# Tuning a nanobody against a putative Rz1 lytic protein

The target was a putative Rz1 lytic protein, possibly one domain of it: MPVPVVPLPASLTDETPQPDLPDPFTWGASLNLNVALLSALAQCNRDKADIRTFENNRAGQTDGTIKR

The starting nanobody, numbered sequentially along its chain: QVQLQESGGGLVMTGGSLRLSCAVSGRTSSIALMAWFRQAPGKEREFVSGMLWSVDFTYSADSVKDRFTISRDKTKNTVYLQMNSLKPEDTAVYYCAAQKQGPYLYLLDPEAYDYWGQGTQVTVSS

Modelled complex:
């Protein structure tokens, strides 16, 4: 029985929202932007880790089926 | 919902050290920022030190950056403020605060923080 290709969930492939650039661009606004950008980067990396977990589970499932 | 509980305050001599702890419970996955604020009598609440929850980034106010260090125990959901070389002007109630994830984060602004502890008193004597 062929294993269907299951697409990744949209939540993992959607763009991570990007903060707006502040106007005026003050020192404090730059700090807040950097904090927000670092937080967004962390979310993106978490999504990549979840993609790896999803693909490892799919690959292990396919390997188990095929080897049998 | 997130709950914060500070501990570790007390009376200490000028030049001494204290470590404050903030126990974090509830939906910790919703937290983007943790910070310590302080309020002396008759003064407004002021930023002391803060950090991103998920990334190794910390920032401290100029008045304390060489003396105070914020940190987190990744295994205990506990945030610390190590306070060294304490001065009488450090006397205040210290608050732990958390800001939820969102597209805009405001590290220094107390009004942007969603959850607050009850506070712990630090008194530095001569």
């Amino acid at each position: 029985m062929p294993v269907p290709v299951v697409p990744l969930p949209a939540s993992l492939t959607d763009e991570t929202p990007q903060p707006d650039l502040p106007d005026p661009f003050t020192w404090g606004a730059s700090l807040n932007l950097n904090v927000a950008l670092l937080s967004a980067l962390a979310q993106c990396n978490r999504d990549k880790a979840d993609i790896r977990t999803f693909e490892n589970n799919r690959a292990g499932q396919t390997d188990g089926t095929i080897k049998r | 919902q997130v709950q914060l509980q500070e501990s570790g305050g007390g009376l200490v001599m000028t030049g001494g050290s204290l470590r404050l702890s903030c126990a974090v419970s509830g939906r910790t996955s919703s937290i983007a920022l943790m910070a310590w604020f302080r309020q002396a009598p008759g003064k407004e609440r002021e930023f002391v030190s803060g950090m991103l929850w998920s990334v190794d980034f910390t920032y401290s106010a100029d008045s304390v950056k060489d003396r105070f260090t914020i940190s987190r125990d990744k295994t205990k959901n506990t945030v610390y403020l190590q306070m060294n070389s304490l001065k009488p002007e450090d006397t205040a109630v210290y608050y732990c605060a958390a800001q939820k994830q969102g597209p805009y984060l405001y590290l220094l602004d107390p009004e942007a923080y969603d959850y607050w502890g009850q506070g712990t008193q630090v008194t530095v004597s001569s």

All structures and outcomes here are model predictions, and none has been tested experimentally.

## 1. Ala32→Pro and Tyr59→Asp

In the nanobody's CDR1, Ala32 grazed the target's Ser39, while Tyr59 in CDR2 lay against Trp27 and Leu31. The variant ranked worse than the starting design and could not be placed reliably on the target. Aspartate probably suited that hydrophobic patch poorly, though proline may also have distorted CDR1.

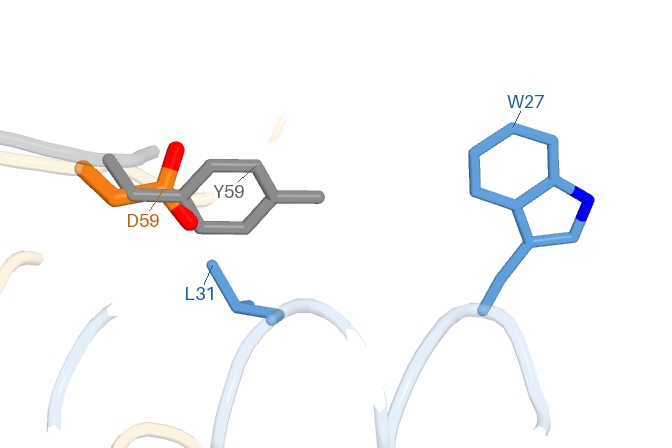
Tyr59→Asp beside the target's Trp27 and Leu31, with the old side chain gray, the new one orange and target residues blue. Here and below, any dashes link polar atoms that lie close in one sampled model; some don't hold up in repeat predictions, and the text doesn't count them.

## 2. Pro103→Val and Leu108→Ile

Both positions sit in CDR3, where Pro103 brushed the target's Pro19 and Ala36, and Leu108 rested on Leu31. The modelled interface improved greatly, making this the current lead.

Val103 nestled against the target's Pro17 and Pro19, while the binder's Tyr104 gained contact with Pro19 and a hydrogen bond to the backbone of Asp20. Ile108 only skimmed Leu31 and Asn32, so the gain more likely came from fitting the target's proline-rich loop.

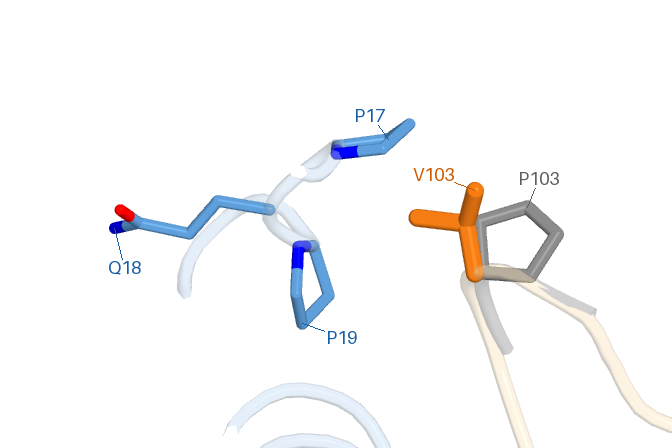
Pro103→Val beside the target's Pro17, Gln18 and Pro19.

## 3. Ala32→Thr, Tyr104→Arg and Leu105→Tyr

Ala32 lightly touched the target's Ser39. In CDR3, Tyr104 met Pro19 and hydrogen-bonded to Asp20, and Leu105 covered Val35 and Ala36. The calculation strongly disfavored the variant and found no dependable binding arrangement. Arginine might seem a natural partner for Asp20, but any benefit was lost in a combination that also enlarged two other interface side chains.

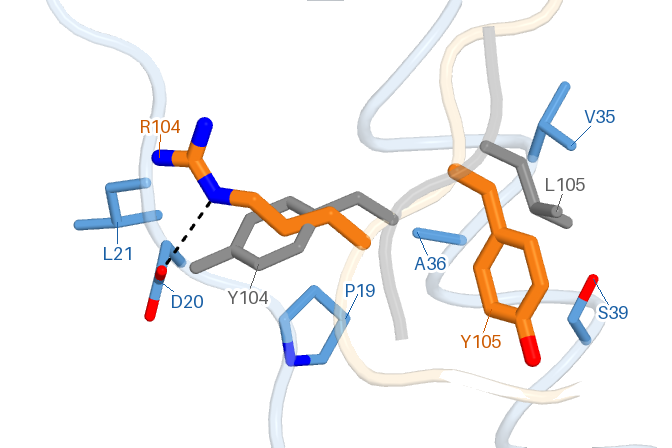
Leu105→Tyr and Tyr104→Arg with the target's Pro19, Asp20, Leu21, Val35, Ala36 and Ser39.

## 4. Val55→Ile, Val103→Pro and Leu105→Pro

Val55 in CDR2 skimmed the target's Leu38 and Ala42, Val103 sat against Pro17 and Pro19, and Leu105 against Val35 and Ala36. This variant ranked far worse, with no trustworthy placement. The starting design had accommodated Pro103, which makes Pro105 a likelier culprit: it shortened a hydrophobic side chain and constrained the CDR3 backbone.

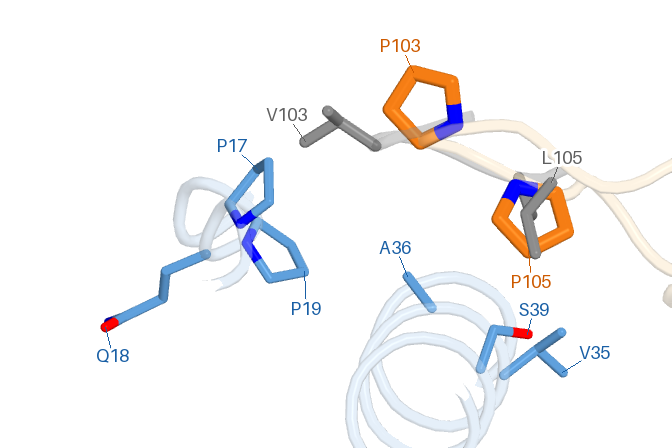
Leu105→Pro and Val103→Pro with the target's Pro17, Gln18, Pro19, Val35, Ala36 and Ser39.

## 5. Ser54→Phe and Val103→Pro

Ser54 in CDR2 made glancing contact with the target's Ala42 and Arg46, and Val103 leaned on Pro17 and Pro19. The modelled interface deteriorated.

Phe54 settled against Arg46 and the binder's Val55 closed in on Leu38, but Pro103 only brushed Pro17, Pro19 and Ala36. The looser fit to the target's loop may have outweighed the gains in CDR2.

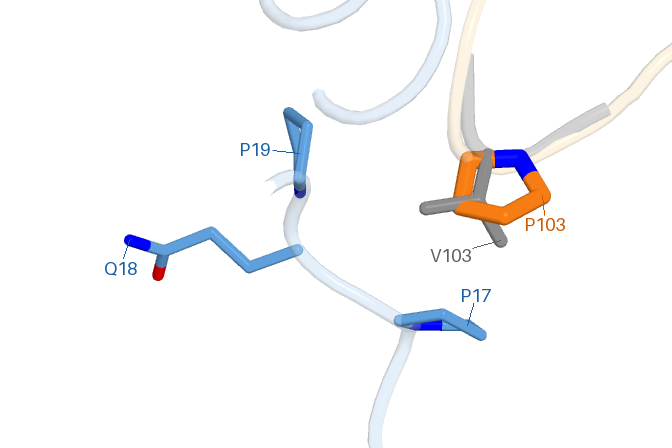
Val103→Pro near the target's Pro17, Gln18 and Pro19.

## 6. Leu33→Gly, Leu52→Ser and Val55→Ala

Leu33 in CDR1 and Leu52 in CDR2 both pressed on the target's Val35. Leu52 also met Leu38, while Val55 grazed Leu38 and Ala42. The result ranked far worse, and its position on the target was uncertain. Shrinking all three side chains probably removed too much of the nonpolar surface covering the helix.

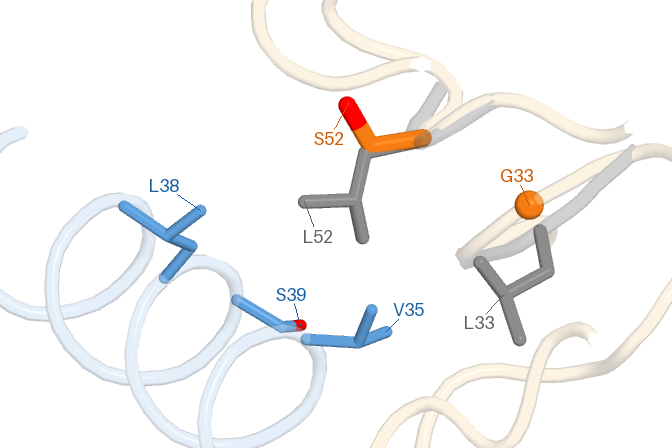
Leu52→Ser and Leu33→Gly, laid onto the earlier design's pose, with the target's Val35, Leu38 and Ser39.

## 7. Leu52→Ile, Val103→Pro and Tyr104→Asn

Leu52 contacted the target's Val35 and Leu38, Val103 met Pro17 and Pro19, and Tyr104 touched Pro19 while hydrogen-bonding to Asp20. The ranking was essentially unchanged, so the current lead stayed.

Ile52 kept leucine's partners, and Pro103 again made only light contacts. Asn104 lay against Asp20 and preserved the hydrogen bonds to its side chain and backbone, suggesting that a small amide could do this job without an aromatic ring.

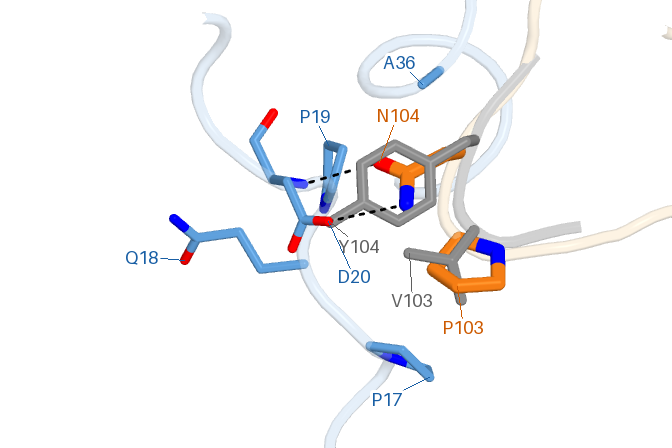
Tyr104→Asn and Val103→Pro with the target's Pro17, Gln18, Pro19, Asp20 and Ala36.

## 8. Ala32→Thr, Gln101→Asp and Leu105→Val

Ala32 and CDR3's Gln101 were marginal contacts, near the target's Ser39 and Arg46 respectively, whereas Leu105 lay firmly on Val35 and Ala36. The variant was heavily disfavored, and no convincing complex emerged. Valine may have been too short to stand in for leucine, but Thr32 or the new charge could also have been responsible.

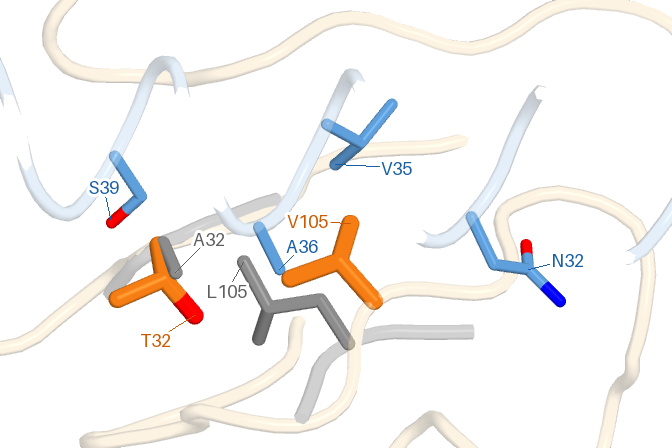
Leu105→Val and Ala32→Thr, laid onto the earlier design's pose, with the target's Asn32, Val35, Ala36 and Ser39.

## 9. Tyr59→Lys, Val103→Arg and Leu107→Thr

Tyr59 rested on the target's Trp27 and Leu31, and Val103 on Pro17 and Pro19. Leu107 in CDR3 covered Leu31 and Val35, with its backbone hydrogen-bonded to Asn32. The design ranked far worse and lacked a reliable docking position. Each substitution put a charged or polar group against nonpolar target residues, a plausible mismatch at all three sites.

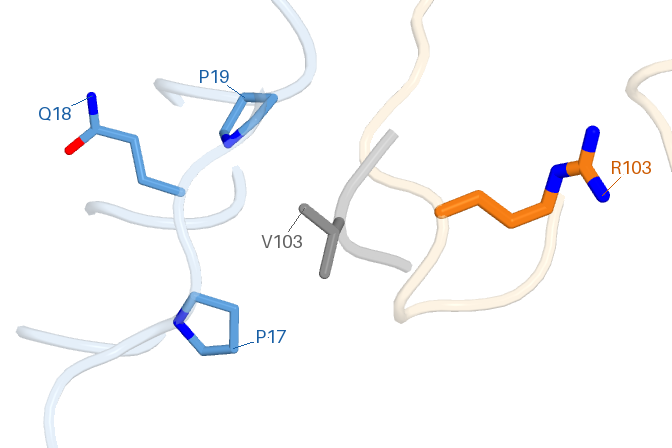
Val103→Arg, laid onto the earlier design's pose, beside the target's Pro17, Gln18 and Pro19.

## 10. Tyr104→Asn and Ile108→Leu

Tyr104 touched the target's Pro19 and hydrogen-bonded to Asp20, while Ile108 just reached Leu31 and Asn32. The calculation favored this pair, and it became the current lead.

Asn104 fitted against Asp20 with the hydrogen bonds intact, and Leu108 regained close contact with Leu31, although Val103 eased away from Pro19. Leucine's branching, farther from the backbone than isoleucine's, may suit the reach to Leu31. Either substitution could have contributed.

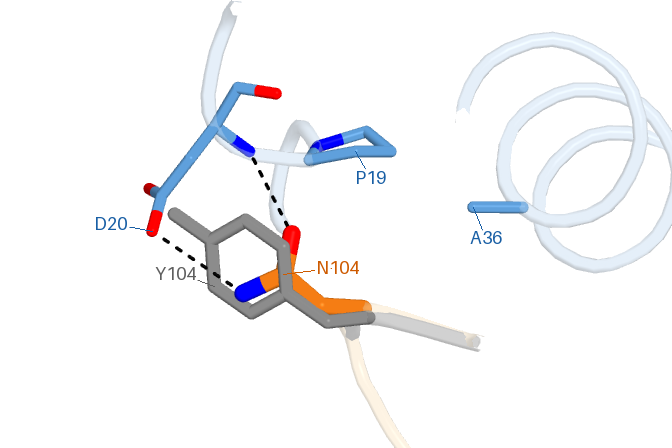
Tyr104→Asn with the target's Pro19, Asp20 and Ala36.

## 11. Leu52→Val, Ser54→Phe and Val55→Ala

Within CDR2, Leu52 lay on the target's Val35 and Leu38, Ser54 brushed Ala42 and Arg46, and Val55 brushed Leu38 and Ala42. The modelled interface improved, and all three substitutions were carried into the current lead.

Val52 retained leucine's partners, Ala55 still grazed Leu38, and Phe54 lay against Arg46, whose long, flat-tipped side chain suits an aromatic neighbor. The binder's Phe57 also gained contact with Leu31. The smaller side chains may have let CDR2 settle more snugly on the helix.

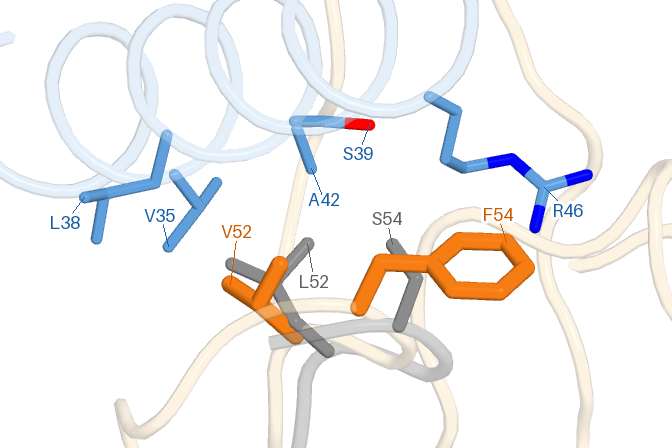
Leu52→Val and Ser54→Phe with the target's Val35, Leu38, Ser39, Ala42 and Arg46.

## 12. Val52→Ser and Phe57→Ile

Val52 met the target's Val35 and Leu38, and Phe57 in CDR2 spanned Leu31, Val35 and Leu38. The variant ranked far worse.

Ser52 held no steady contact, Ile57 kept only Leu38, and the binder's Leu107 slipped off Val35. Together, the substitutions stripped much of the cover from Val35, which appeared to be the center of the hydrophobic interface.

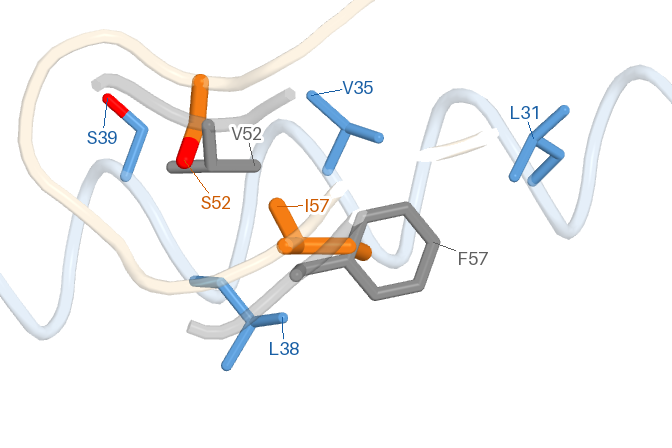
Phe57→Ile and Val52→Ser with the target's Leu31, Val35, Leu38 and Ser39.

## 13. Ala32→Lys, Phe54→Leu and Leu108→Ile

Ala32 skimmed the target's Ser39, Phe54 leaned on Arg46, and Leu108 on Leu31. The modelled interface deteriorated sharply.

Lys32 still only skimmed Ser39, Leu54 left Arg46 for a faint touch on Ala42, and Ile108 loosened from Leu31. Val103 regained the target's Pro19, but that apparently could not offset weaker packing at both ends of the helical surface.

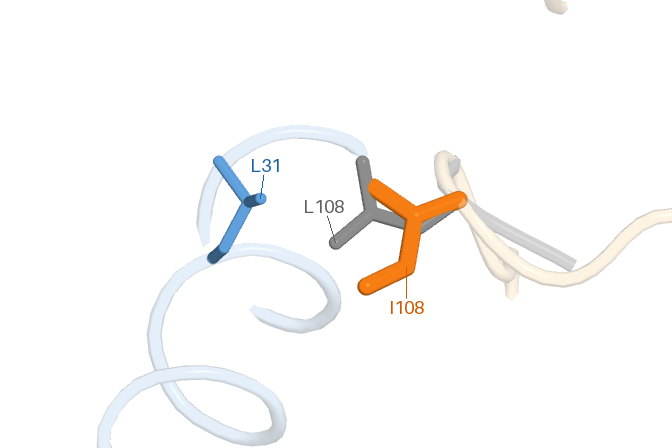
Leu108→Ile beside the target's Leu31.

## 14. Val52→Tyr and Phe54→Trp

Val52 sat against the target's Val35 and Leu38, with Phe54 against Arg46. The calculation strongly disfavored these larger side chains.

Tyr52 shifted to Leu38 and Ser39, Trp54 found no lasting partner, and the binder's Leu107 lost Val35. The extra bulk probably disturbed the fit against the helix.

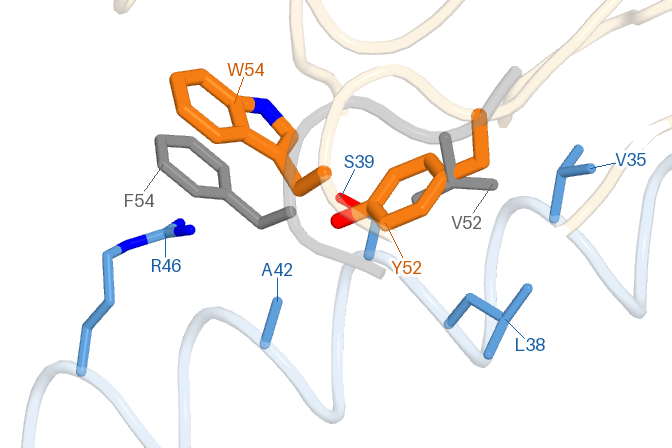
Val52→Tyr and Phe54→Trp with the target's Val35, Leu38, Ser39, Ala42 and Arg46.

## 15. Phe57→Trp and Tyr59→Trp

Phe57 covered the target's Leu31, Val35 and Leu38, and Tyr59 rested on Leu31. With both replaced, the design ranked far worse.

Trp57 moved to Leu38 and Leu41, and Trp59 to Val35 and Leu38. Both still found hydrophobic partners, but neither held Leu31, suggesting that the larger rings had displaced CDR2 along the helix.

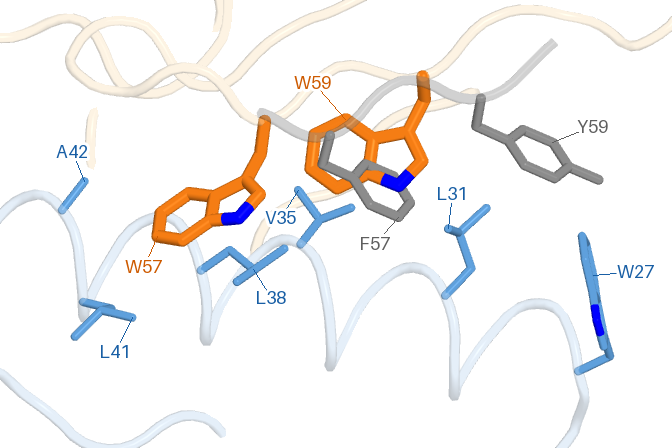
Phe57→Trp and Tyr59→Trp with the target's Trp27, Leu31, Val35, Leu38, Leu41 and Ala42.

## 16. Phe54→Asp, Leu105→Tyr and Tyr106→Gln

Phe54 lay on the target's Arg46, Leu105 on Val35 and Ala36, and CDR3's Tyr106 on Asn32. The variant was disfavored.

Asp54 formed a salt bridge with Arg46, Tyr105 kept leucine's partners and added Ser39, and Gln106 hydrogen-bonded to Asn32. The binder's Val52, however, lost Leu38. Polar groups must shed water to pair up, so the new bonds may have been worth less than the packing they replaced.

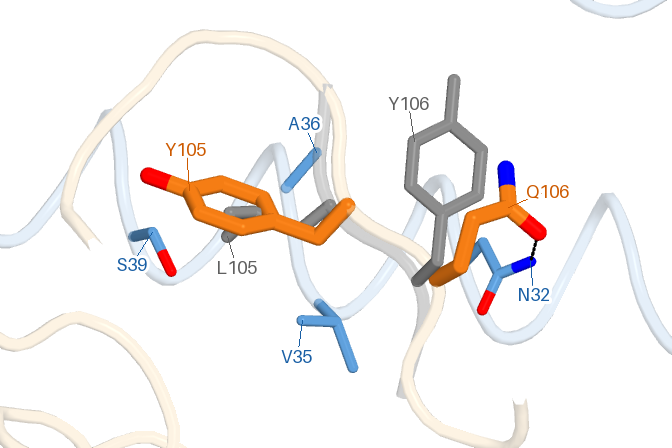
Leu105→Tyr and Tyr106→Gln with the target's Asn32, Val35, Ala36 and Ser39.

## 17. Leu105→Arg and Leu107→Thr

Between them, these CDR3 leucines covered the target's Leu31, Val35 and Ala36, and the backbone of Leu107 hydrogen-bonded to Asn32. The ranking fell steeply, and the model could not settle on a complex. A charged side chain and a short polar one were probably poor replacements on such a nonpolar surface.

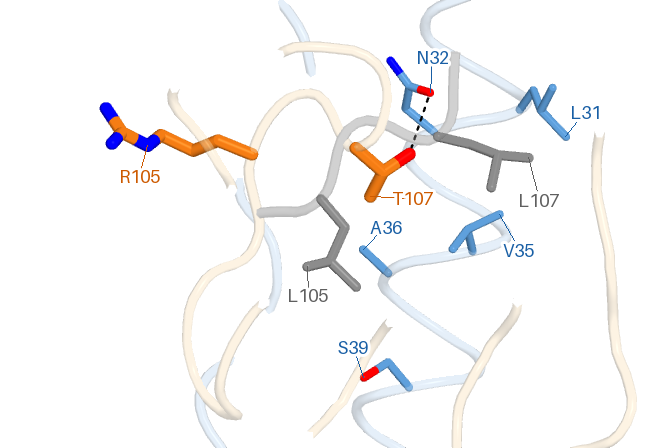
Leu107→Thr and Leu105→Arg with the target's Leu31, Asn32, Val35, Ala36 and Ser39.

## 18. Leu33→Met and Tyr106→Asn

Leu33 pressed on the target's Val35, and Tyr106 on Asn32. This variant ranked worse.

Met33 kept Val35, and Asn106 stayed against Asn32 while adding a hydrogen bond, but Val52 again lost Leu38. The contacts do not fully explain the decline, although both variants lacking Tyr106 showed that same loss, hinting that its ring helped hold the wider interface in place.

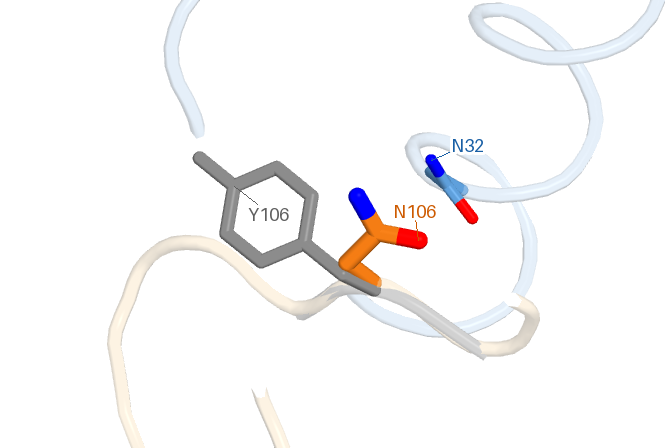
Tyr106→Asn beside the target's Asn32.

## What this target wants from a binder

Variant 11 was the best overall, differing from the start by Leu52→Val, Ser54→Phe, Val55→Ala, Pro103→Val and Tyr104→Asn. It ranked far better than the starting design, though its predicted interface was only moderately confident.

Its sequence: QVQLQESGGGLVMTGGSLRLSCAVSGRTSSIALMAWFRQAPGKEREFVSGMVWFADFTYSADSVKDRFTISRDKTKNTVYLQMNSLKPEDTAVYYCAAQKQGVNLYLLDPEAYDYWGQGTQVTVSS

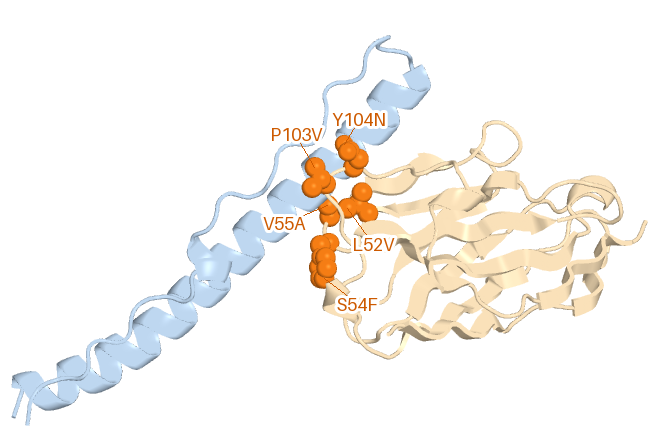
The final complex, with the target pale blue, the binder pale orange and side chains that differ from the start shown as orange spheres.

Above all, the predictions favored close hydrophobic cover of the target's Leu31, Val35 and Leu38. The binder supplied it with leucines at 33, 105, 107 and 108, a compact aliphatic residue at 52, and the rings of Phe57 and Tyr59. Leu107 also offered a backbone hydrogen bond to the target's Asn32, with Tyr106 lying against the same residue.

Around that core, the calculation favored Phe54 against the target's Arg46, accompanied by a small residue at 55. On the target's loop, it favored Val103 beside Pro17 and a neutral hydrogen-bonding side chain at 104, ultimately asparagine, for Asp20.

Since substitutions always came in groups, the warnings apply to patterns more than to single residues. The predictions disfavored charged, small polar or proline replacements in the hydrophobic core, oversized rings in CDR2, and trading aromatic packing for a salt bridge or hydrogen bond.